# A minibinder for a Cyclobacterium molybdopterin-dependent oxidoreductase

Target, a molybdopterin-dependent oxidoreductase from Cyclobacterium: MVDDLMQMGPEELRIKDKDGNRLTFKGVNLSKVLEKAGAPTSARIRGENLAKYILIHAKDGYQAVFSLTEVDSSFTDAMVLLVFQEDGKPLPPGIGPFRLVVPHEKKQARWVREVIEIEIKSANE

Starting binder: MSSSSSLRLRLPPDSDRASRIAFGFIVFSYLYSNGKISPSDSREELLRKQLEAAREFGSENSEEEAREVFEEFLEYVREHREEVERELRSR

The predicted pose of the binder on its target:
């Protein structure tokens, strides 16, 4: 039981901010969350599923879109992390309890704060 | 297209099974990352820890509803473990 739970595996990500300070984030890979929620992943991202996208909803109404492919390890080495811890502590009010971290992007516009809903939609609908 | 799905991280009471399993995965990952999961934890100890974390995340479920969500996630984990073990024995 617990061993299987431990193998599901949160991820850790270390970056430097613009002042040179180290930041350590812990969270779960967004693609693994989507898989558990029943979204197409990996080999199933083909045909009609290539027109599907992820709509992230924040508490204040802010939204951001990702394609299924840009978060999937079969298509990219880049990671999108649903984060719930920074430097060993839960995220503060106004940022958490969940946020996205998109470390490979030069701008943090898709580092959505206060994520409350993750939705899979199709461009064909 | 009926496969459009939505995971609400405050997990409302009418969430489907897949959403509840994904929520359990997120909550357990949080607990594990914070060193709150022990290999010796009983089912009731894990449930209590899951409930506490869910409250921190803003879940609006009652304690009884949260127990049902937790139990469904544990069943998923048990079923997944049994599948992996069967596949390993066939090697």
């Amino acid at each position: 039981m617990v061993d299987d739970l431990m193998q599901m595996g949160p991820e850790e990500l270390r970056i430097k901010d613009k002042d040179g300070n180290r930041l350590t984030f812990k969270g779960v890979n967004l693609s693994k969350v989507l898989e558990k929620a029943g979204a197409p992943t990996s080999a199933r991202i083909r045909g009609e599923n290539l027109a599907k996208y992820i709509l992230i909803h924040a508490k204040d109404g802010y939204q951001a879109v990702f394609s299924l492919t840009e978060v999937d390890s079969s298509f990219t080495d880049a990671m999108v992390l649903l984060v719930f811890q920074e430097d060993g502590k839960p995220l503060p009010p106004g940022i958490g309890p969940f946020r996205l971290v998109v470390p490979h992007e030069k701008k943090q516009a898709r580092w959505v704060r206060e994520v409350i809903e993750i939705e899979i939609k199709s461009a064909n609908e | 297209m009926s496969s459009s799905s939505s995971l609400r991280l405050r997990l409302p009471p009418d969430s489907d099974r897949a959403s509840r399993i994904a929520f359990g995965f997120i909550v357990f990952s949080y607990l594990y990352s914070n060193g709150k999961i022990s290999p010796s934890d009983s089912r009731e100890e894990l449930l209590r820890k899951q409930l506490e974390a869910a409250r921190e995340f803003g879940s609006e479920n009652s304690e009884e509803e949260a127990r049902e969500v937790f139990e469904e996630f544990l069943e998923y984990v048990r079923e997944h473990r049994e599948e992996v073990e069967r596949e390993l024995r066939s090697r």

All structures and binding effects here are computer predictions, not measurements.

## 1. Binder positions 22, 57 and 78

The first step changes Ala22 to Ser, Phe57 to Leu and Arg78 to Leu. Ala22 lies against target Lys36 and Ala37, Phe57 against target Pro97 and Phe98, and Arg78 has no lasting contact. The thing to know about this trio is that it greatly weakens the predicted interaction. The binder can no longer be placed reliably. A hydroxyl in a snug spot or the loss of an aromatic ring could each be responsible.

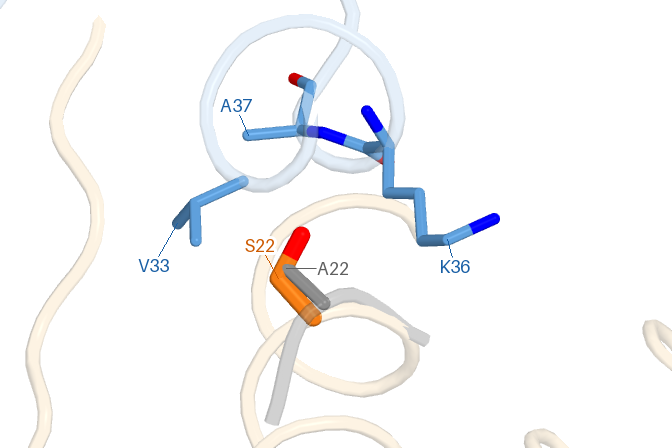
Binder Ala22 to Ser near target Val33, Lys36 and Ala37, with the old side chain gray, the new one orange and the target's residues blue. Only one of the repeated predictions is pictured each time, with dashes for its possible hydrogen bonds; the discussion ignores those that don't recur across predictions.

## 2. Binder positions 8, 9 and 28

Next come Arg8 to Gln, Leu9 to Tyr and Phe28 to Met. Arg8 touches target Glu117, and Phe28 target Leu5. Leu9, on the binder's strand, pairs its backbone with target Ile116 and contacts Phe98, Val115 and Ile116. Taken together, these appear to strongly disfavor predicted binding. No dependable pose emerges. Tyrosine may be too bulky for the site, though it is not tested alone.

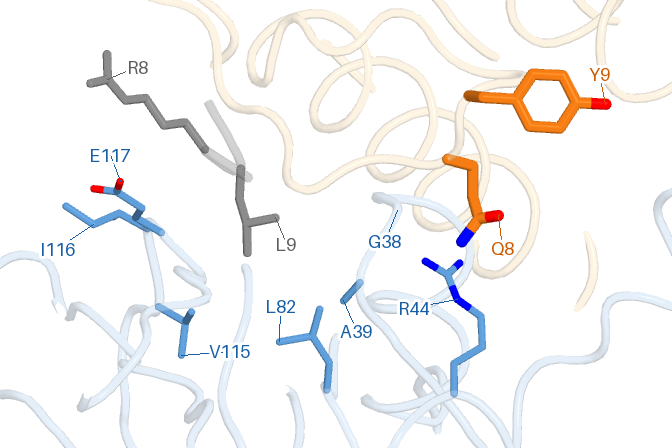
Binder Leu9 to Tyr and Arg8 to Gln, laid onto the earlier pose, near target Leu82, Val115, Ile116 and Glu117.

## 3. Binder positions 7, 30 and 73

This step tries Leu7 to Met, Tyr30 to Phe and Phe73 to Leu. Leu7 hydrogen-bonds backbone to backbone with target Ile118, Tyr30 rests on target Phe84, and Phe73 on target Leu5. In our computational screen, the set is predicted to weaken binding sharply. The pose becomes uncertain, leaving no contacts to explain why such conservative changes cost so much.

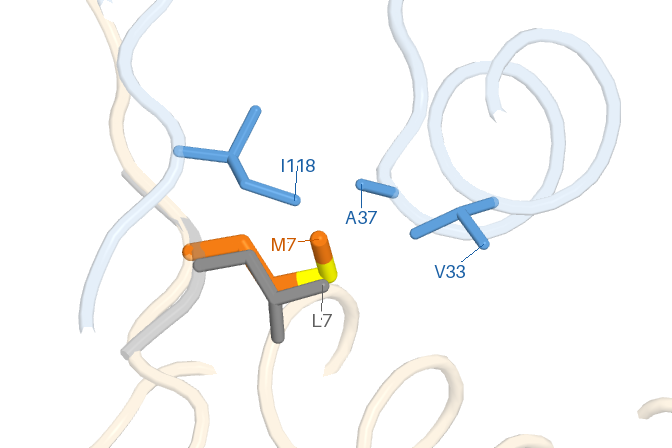
Binder Leu7 to Met near target Val33, Ala37 and Ile118.

## 4. Binder positions 9, 25 and 28

The substitutions are Leu9 to Pro, Phe25 to Val and Phe28 to Leu. Leu9 pairs with target Ile116, and Phe28 touches target Leu5. Phe25, on the first helix, sits among target Met8, Val28, Lys32, Val33 and Lys36. This binder is predicted to bind far more weakly than the running best, and its placement is unresolved. Proline lacks the backbone NH used in strand pairing, and valine fills much less space than a ring, so either could contribute.

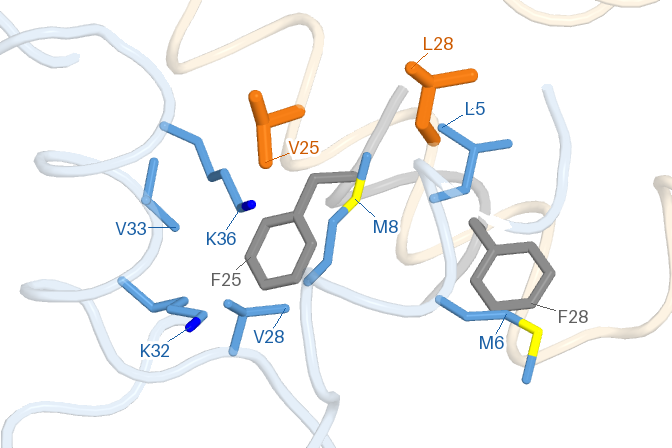
Binder Phe25 to Val and Phe28 to Leu near target Leu5, Met8, Val28, Lys32, Val33 and Lys36.

## 5. Binder positions 4, 7 and 81

Here the changes are Ser4 to Gln, Leu7 to Gln and Arg81 to Tyr. Ser4 hydrogen-bonds to target Glu125, Leu7 pairs with target Ile118, and Arg81 forms a salt bridge with target Asp4. Introducing them greatly decreases the predicted affinity. Again there is no trustworthy pose. Losing the charge pair or making the strand more polar are both plausible causes.

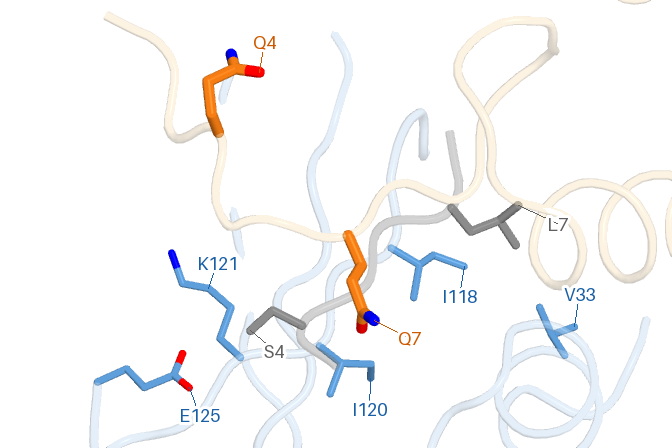
Binder Leu7 to Gln and Ser4 to Gln, laid onto the earlier pose, near target Val33, Ile118, Ile120 and Glu125.

## 6. Binder position 32

Tyr32 to Leu alters a first-helix residue lying against target Met6 and Pro10. The thing to know about this substitution is that it greatly strengthens the predicted interaction, and it enters the running best.

Leu32 keeps both neighbors, but the pose shifts. Binder Leu7 now pairs with target Ile120 instead of Ile118 and gains contact with target Ala37 and Ala39. Binder Ser5 and Ser6 lose their hydrogen bonds to target Ile120 and Glu117. The smaller side chain may let the helix settle differently and the strand find a better register.

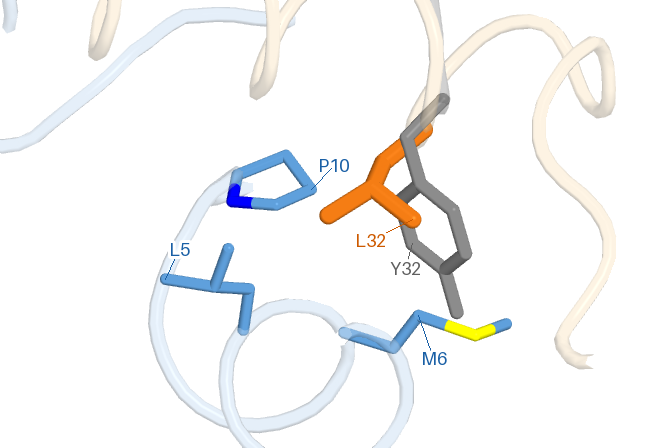
Binder Tyr32 to Leu near target Leu5, Met6 and Pro10.

## 7. Binder positions 30, 85 and 91

This step combines Tyr30 to Gln, Glu85 to Asp and Arg91 to Met. Only Tyr30 has a persistent partner, target Phe84. Taken together, the changes appear to strongly disfavor predicted binding. Gln30 still reaches that ring, while the other two remain without steady contacts. A polar amide is probably a poor substitute for aromatic packing, though the effect is not isolated.

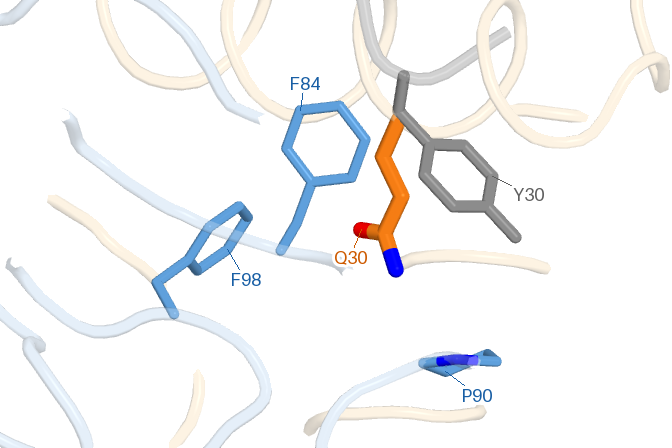
Binder Tyr30 to Gln near target Phe84, Pro90 and Phe98.

## 8. Binder positions 9, 25 and 88

The substitutions are Leu9 to Ile, Phe25 to Tyr and Leu88 to Ala. Leu9 now pairs with target Ile118 and also touches Ala37. Phe25 contacts target Gly9, Val28, Lys32, Val33 and Lys36, and Leu88 target Asp4 and Met8. In our computational screen, the set is predicted to strengthen binding, and all three carry forward.

Ile9 adds target Leu34, Tyr25 trades target Gly9 for Met8, and Ala88 loses its predecessor's contacts. Binder Leu11 stops packing against target Ile116, and binder Ser29 against target Phe84. Isoleucine suits a strand and tyrosine preserves the ring, but neither can be credited individually.

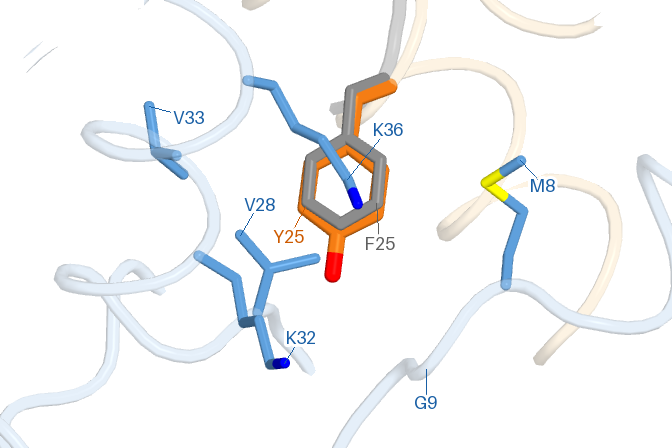
Binder Phe25 to Tyr among target Met8, Gly9, Val28, Lys32, Val33 and Lys36.

## 9. Binder position 11

Leu11 to Phe enlarges a strand residue that touches target Phe98 and pairs with target Ile116. This binder is predicted to bind about as strongly as the running best, which stays. Phe11 keeps those interactions and adds side-chain contact with target Leu82, Val115, Ile116 and Ile118, while binder Ile9 loses target Leu34. The hydrophobic site seems to have room for a ring without rewarding it.

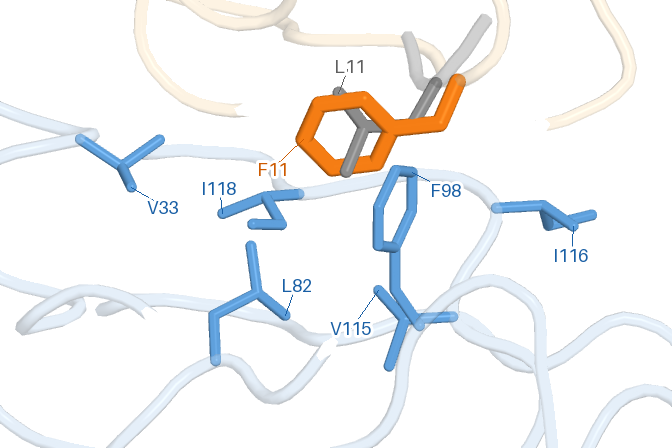
Binder Leu11 to Phe among target Val33, Leu82, Phe98, Val115, Ile116 and Ile118.

## 10. Binder positions 21, 37 and 74

Next are Ile21 to Pro, Ile37 to Ser and Leu74 to Met. Ile21 meets target Lys36, Ile37 target Met6, and Leu74 target Met1 and Leu5. Introducing these greatly decreases the predicted affinity.

Pro21 only grazes its partner, Ser37 loses contact, and Met74 retains only target Met1. Binder Val77 gains target Met1, but binder Ala18 loses target Ala37. Thinner hydrophobic packing and a proline inside a helix probably both hurt.

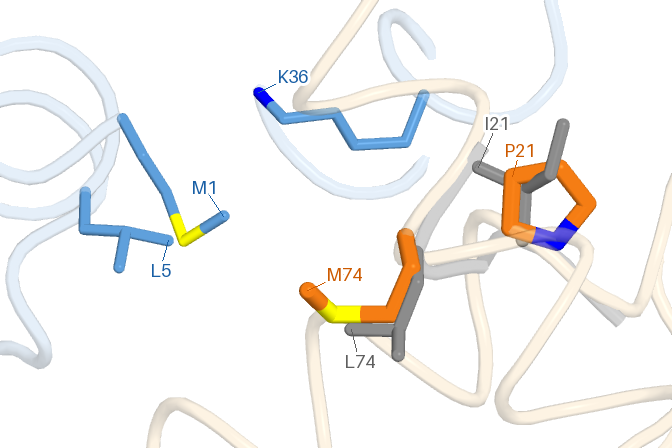
Binder Leu74 to Met and Ile21 to Pro near target Met1, Leu5 and Lys36.

## 11. Binder position 10

Arg10 to Asn replaces a strand residue that forms a salt bridge with target Glu117. The thing to know about this substitution is that it leaves the predicted interaction essentially alone, and it is not kept. Asn10 just brushes target Ile116 and Glu117. Binder Leu11 regains side-chain contact with target Ile116, while binder Ile9 loses target Leu34. The salt bridge seems dispensable, as solvent-exposed ones often are.

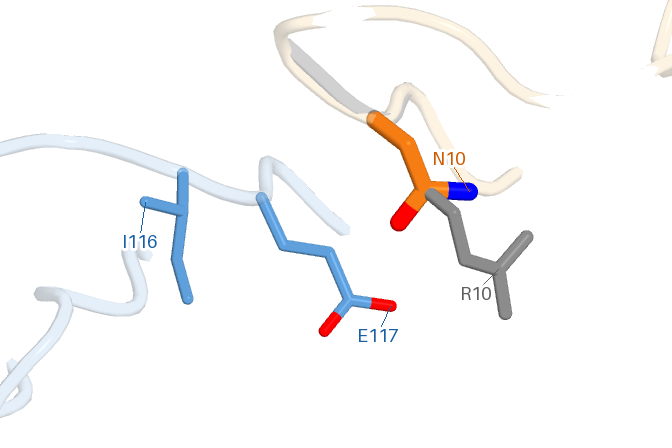
Binder Arg10 to Asn beside target Ile116 and Glu117.

## 12. Binder positions 11, 32 and 74

Leu11 to Phe returns, with Leu32 to Lys and Leu74 to Ile. Leu11 touches target Phe98, Leu32 target Met6, Met8 and Pro10, and Leu74 target Met1 and Leu5. Taken together, these appear to disfavor predicted binding.

Phe11 makes the same contacts as in step 9, whereas Lys32 and Ile74 have no lasting partners. Since Phe11 alone is neutral, the cost probably comes from the other two: a charge facing a nonpolar patch, a differently branched helix residue, or both.

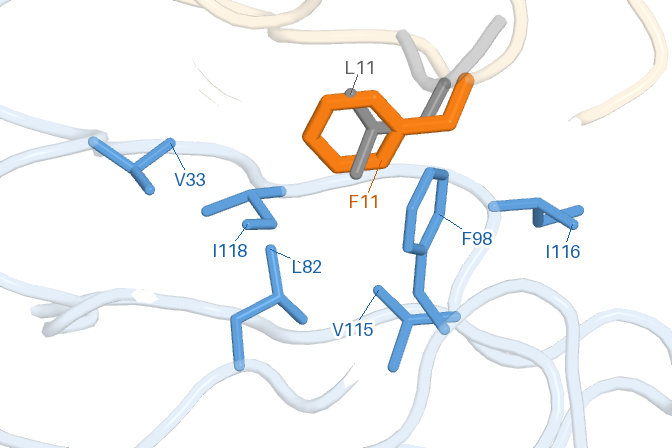
Binder Leu11 to Phe near target Val33, Leu82, Phe98, Val115, Ile116 and Ile118.

## 13. Binder position 11

Leu11 to Asp changes the residue that rests on target Phe98 and pairs with target Ile116. In our computational screen, it is predicted to weaken binding sharply.

Asp11 holds no steady contact. Binder Leu7 loses target Ala37, Ala39 and Ile120, while binder Ser5 and Ser6 recover their original hydrogen bonds, suggesting a slide back toward the starting register. A site that accepts leucine or phenylalanine probably cannot bury a carboxylate.

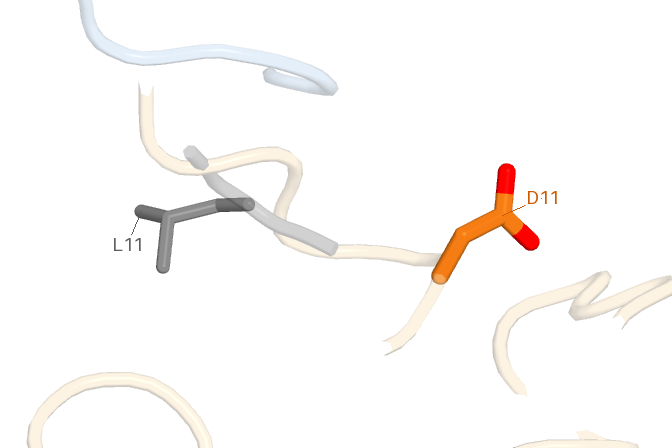
Binder Leu11 to Asp, with the old binder laid onto the new pose and no target residue near enough to draw.

## 14. Binder position 7

Leu7 to Ile reshapes a side chain touching target Ala37, Ala39 and Ile120. This binder is predicted to bind about as strongly as the running best, so leucine stays. Ile7 keeps the backbone pairing with target Ile120 and exchanges target Ala37 for Gly38, and binder Leu11 again packs against target Ile116. Similar size and hydrophobicity likely explain the tolerance.

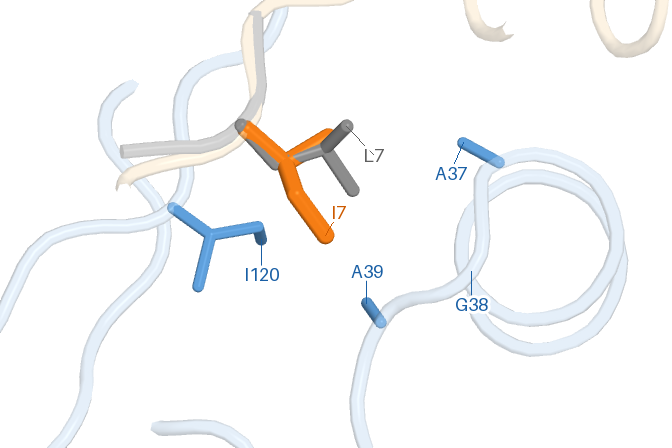
Binder Leu7 to Ile near target Ala37, Gly38, Ala39 and Ile120.

## 15. Binder positions 28, 39 and 73

This step tries Phe28 to Ala, Pro39 to Ser and Phe73 to Trp. Phe28 contacts target Leu5, Phe73 target Leu5 and Met8, and Pro39, in a loop, skims target Val2. Introducing them increases the predicted affinity, and all three join the running best.

Trp73 covers target Leu5 and Met8, which Ala28 only grazes. Ser39 lightly touches target Val2 and Met6, and binder Ile9 loses target Leu34. The larger ring may use space freed by alanine, but this step cannot apportion the gain.

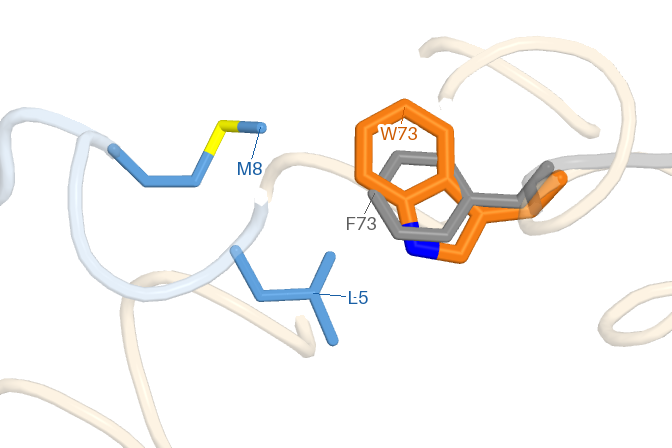
Binder Phe73 to Trp against target Leu5 and Met8.

## 16. Binder positions 7, 26 and 33

The changes are Leu7 to Val, Ile26 to Phe and Ser33 to Lys. Leu7 meets target Ala37, Ala39 and Ile120, and Ile26 target Val33, Leu82 and Phe98. Ser33 touches target Pro10 and makes a backbone hydrogen bond to target Lys26. The thing to know about this set is that it greatly weakens the predicted interaction. No reliable pose remains. Crowding at position 26 or charge repulsion at 33 might be involved.

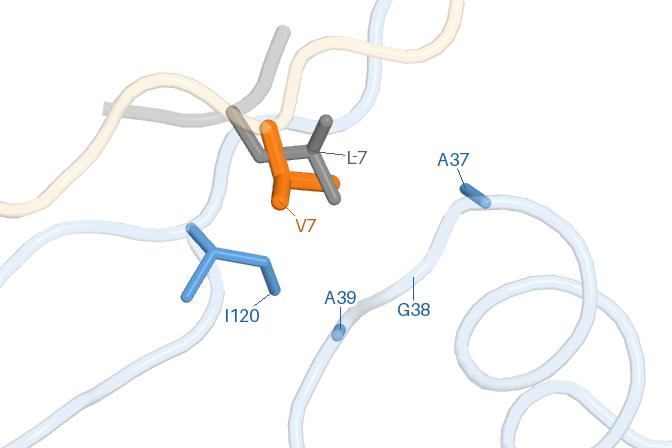
Binder Leu7 to Val near target Ala37, Gly38, Ala39 and Ile120.

## 17. Binder positions 9, 33 and 76

Ser33 to Lys now comes with Ile9 to Met and Tyr76 to Glu. Ser33 adjoins target Pro10 and Lys26, Ile9 pairs with target Ile118 and touches Ala37, and Tyr76 lies against target Lys36. Taken together, these appear to strongly disfavor predicted binding.

Met9 keeps its side-chain contacts but loses the backbone pairing. Lys33 presses against target Pro10, Lys26 and Phe84 without the hydrogen bond, and Glu76 forms a salt bridge with target Lys36. That bridge apparently cannot offset the lost bonds and two lysines in close quarters.

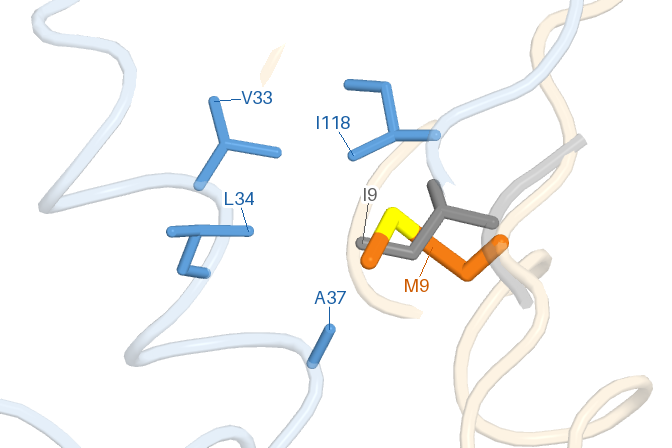
Binder Ile9 to Met near target Val33, Leu34, Ala37 and Ile118.

## 18. Binder position 39

Ser39 to Pro restores the original loop residue where serine lightly touches target Val2 and Met6. In our computational screen, it is predicted to weaken binding, so serine stays. Pro39 skims only target Val2, and binder Val77 loses target Leu5. Serine therefore seems to contribute to the gain in step 15, perhaps through loop flexibility, since its own contacts are faint.

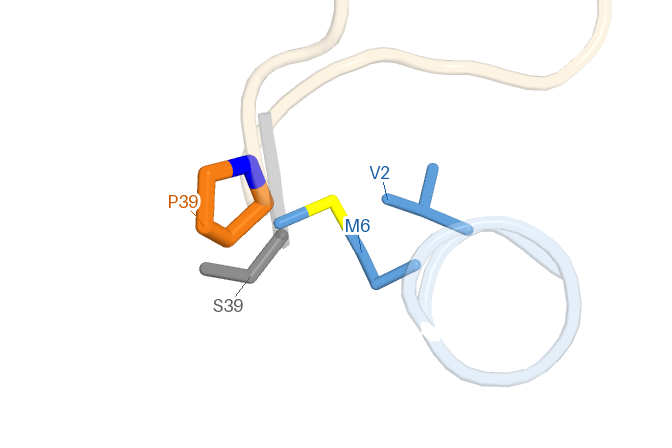
Binder Ser39 to Pro near target Val2 and Met6.

## 19. Binder position 84

Val84 to Ile lengthens a third-helix residue with no persistent target contact. This binder is predicted to bind more strongly than the running best and replaces it.

Ile84 reaches target Met8, and binder Glu87 gains a salt bridge with target Lys32. Meanwhile binder Leu32 loses target Leu5, and binder Glu83 and Glu85 approach the like-charged target Glu35 and Asp4. The extra carbon probably extends the hydrophobic packing enough to outweigh these costs.

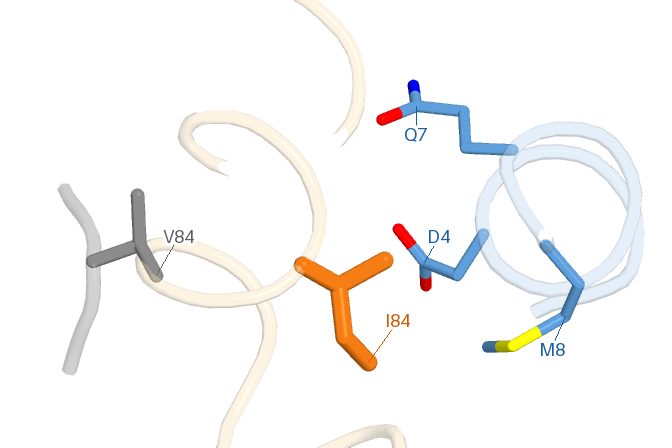
Binder Val84 to Ile, with the old binder laid onto the new pose, near target Asp4, Gln7 and Met8.

## The resulting binder

The best design overall comes from step 19. It carries Leu9 to Ile, Phe25 to Tyr, Phe28 to Ala, Tyr32 to Leu, Pro39 to Ser, Phe73 to Trp, Val84 to Ile and Leu88 to Ala. It has a confidently modelled interface and is predicted to bind far more strongly than the starting binder.

Sequence: MSSSSSLRIRLPPDSDRASRIAFGYIVASYLLSNGKISSSDSREELLRKQLEAAREFGSENSEEEAREVFEEWLEYVREHREEIEREARSR

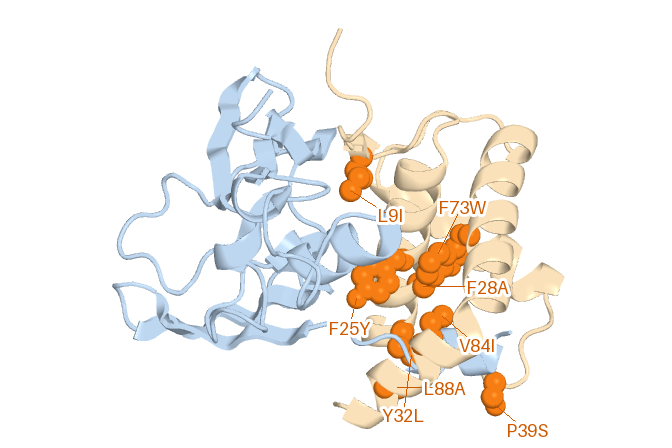
The final complex, with the target pale blue, the binder pale orange and side chains that differ from the start as orange spheres.

## What the predictions favor

The predictions favor a strand in which binder positions 7, 9 and 11 pair with target Ile120, Ile118 and Ile116. These positions suit hydrophobic side chains: leucine or isoleucine at 7 and 9, and leucine or phenylalanine at 11. The salt bridge from binder Arg10 matters little.

The helices do best with nonpolar cover over target Leu5, Met6, Met8 and Pro10. Leucine at binder position 32 and isoleucine at 84 each help on their own, as does serine in the loop at 39. The best design also has Trp73 with Ala28, and Leu74. It keeps binder aromatics at 25, between target Val28, Val33 and Lys36, and at 30 and 57, by target Phe84, with binder Ile26 against target Leu82 and Phe98.

The clearest things to avoid in the binder are aspartate at 11, a return to tyrosine at 32 and proline at 39. Proline at 9 or 21, lysine at 32 or 33, and loss of the rings at 25, 30 or 57 also look unfavorable, though each is seen only alongside other substitutions.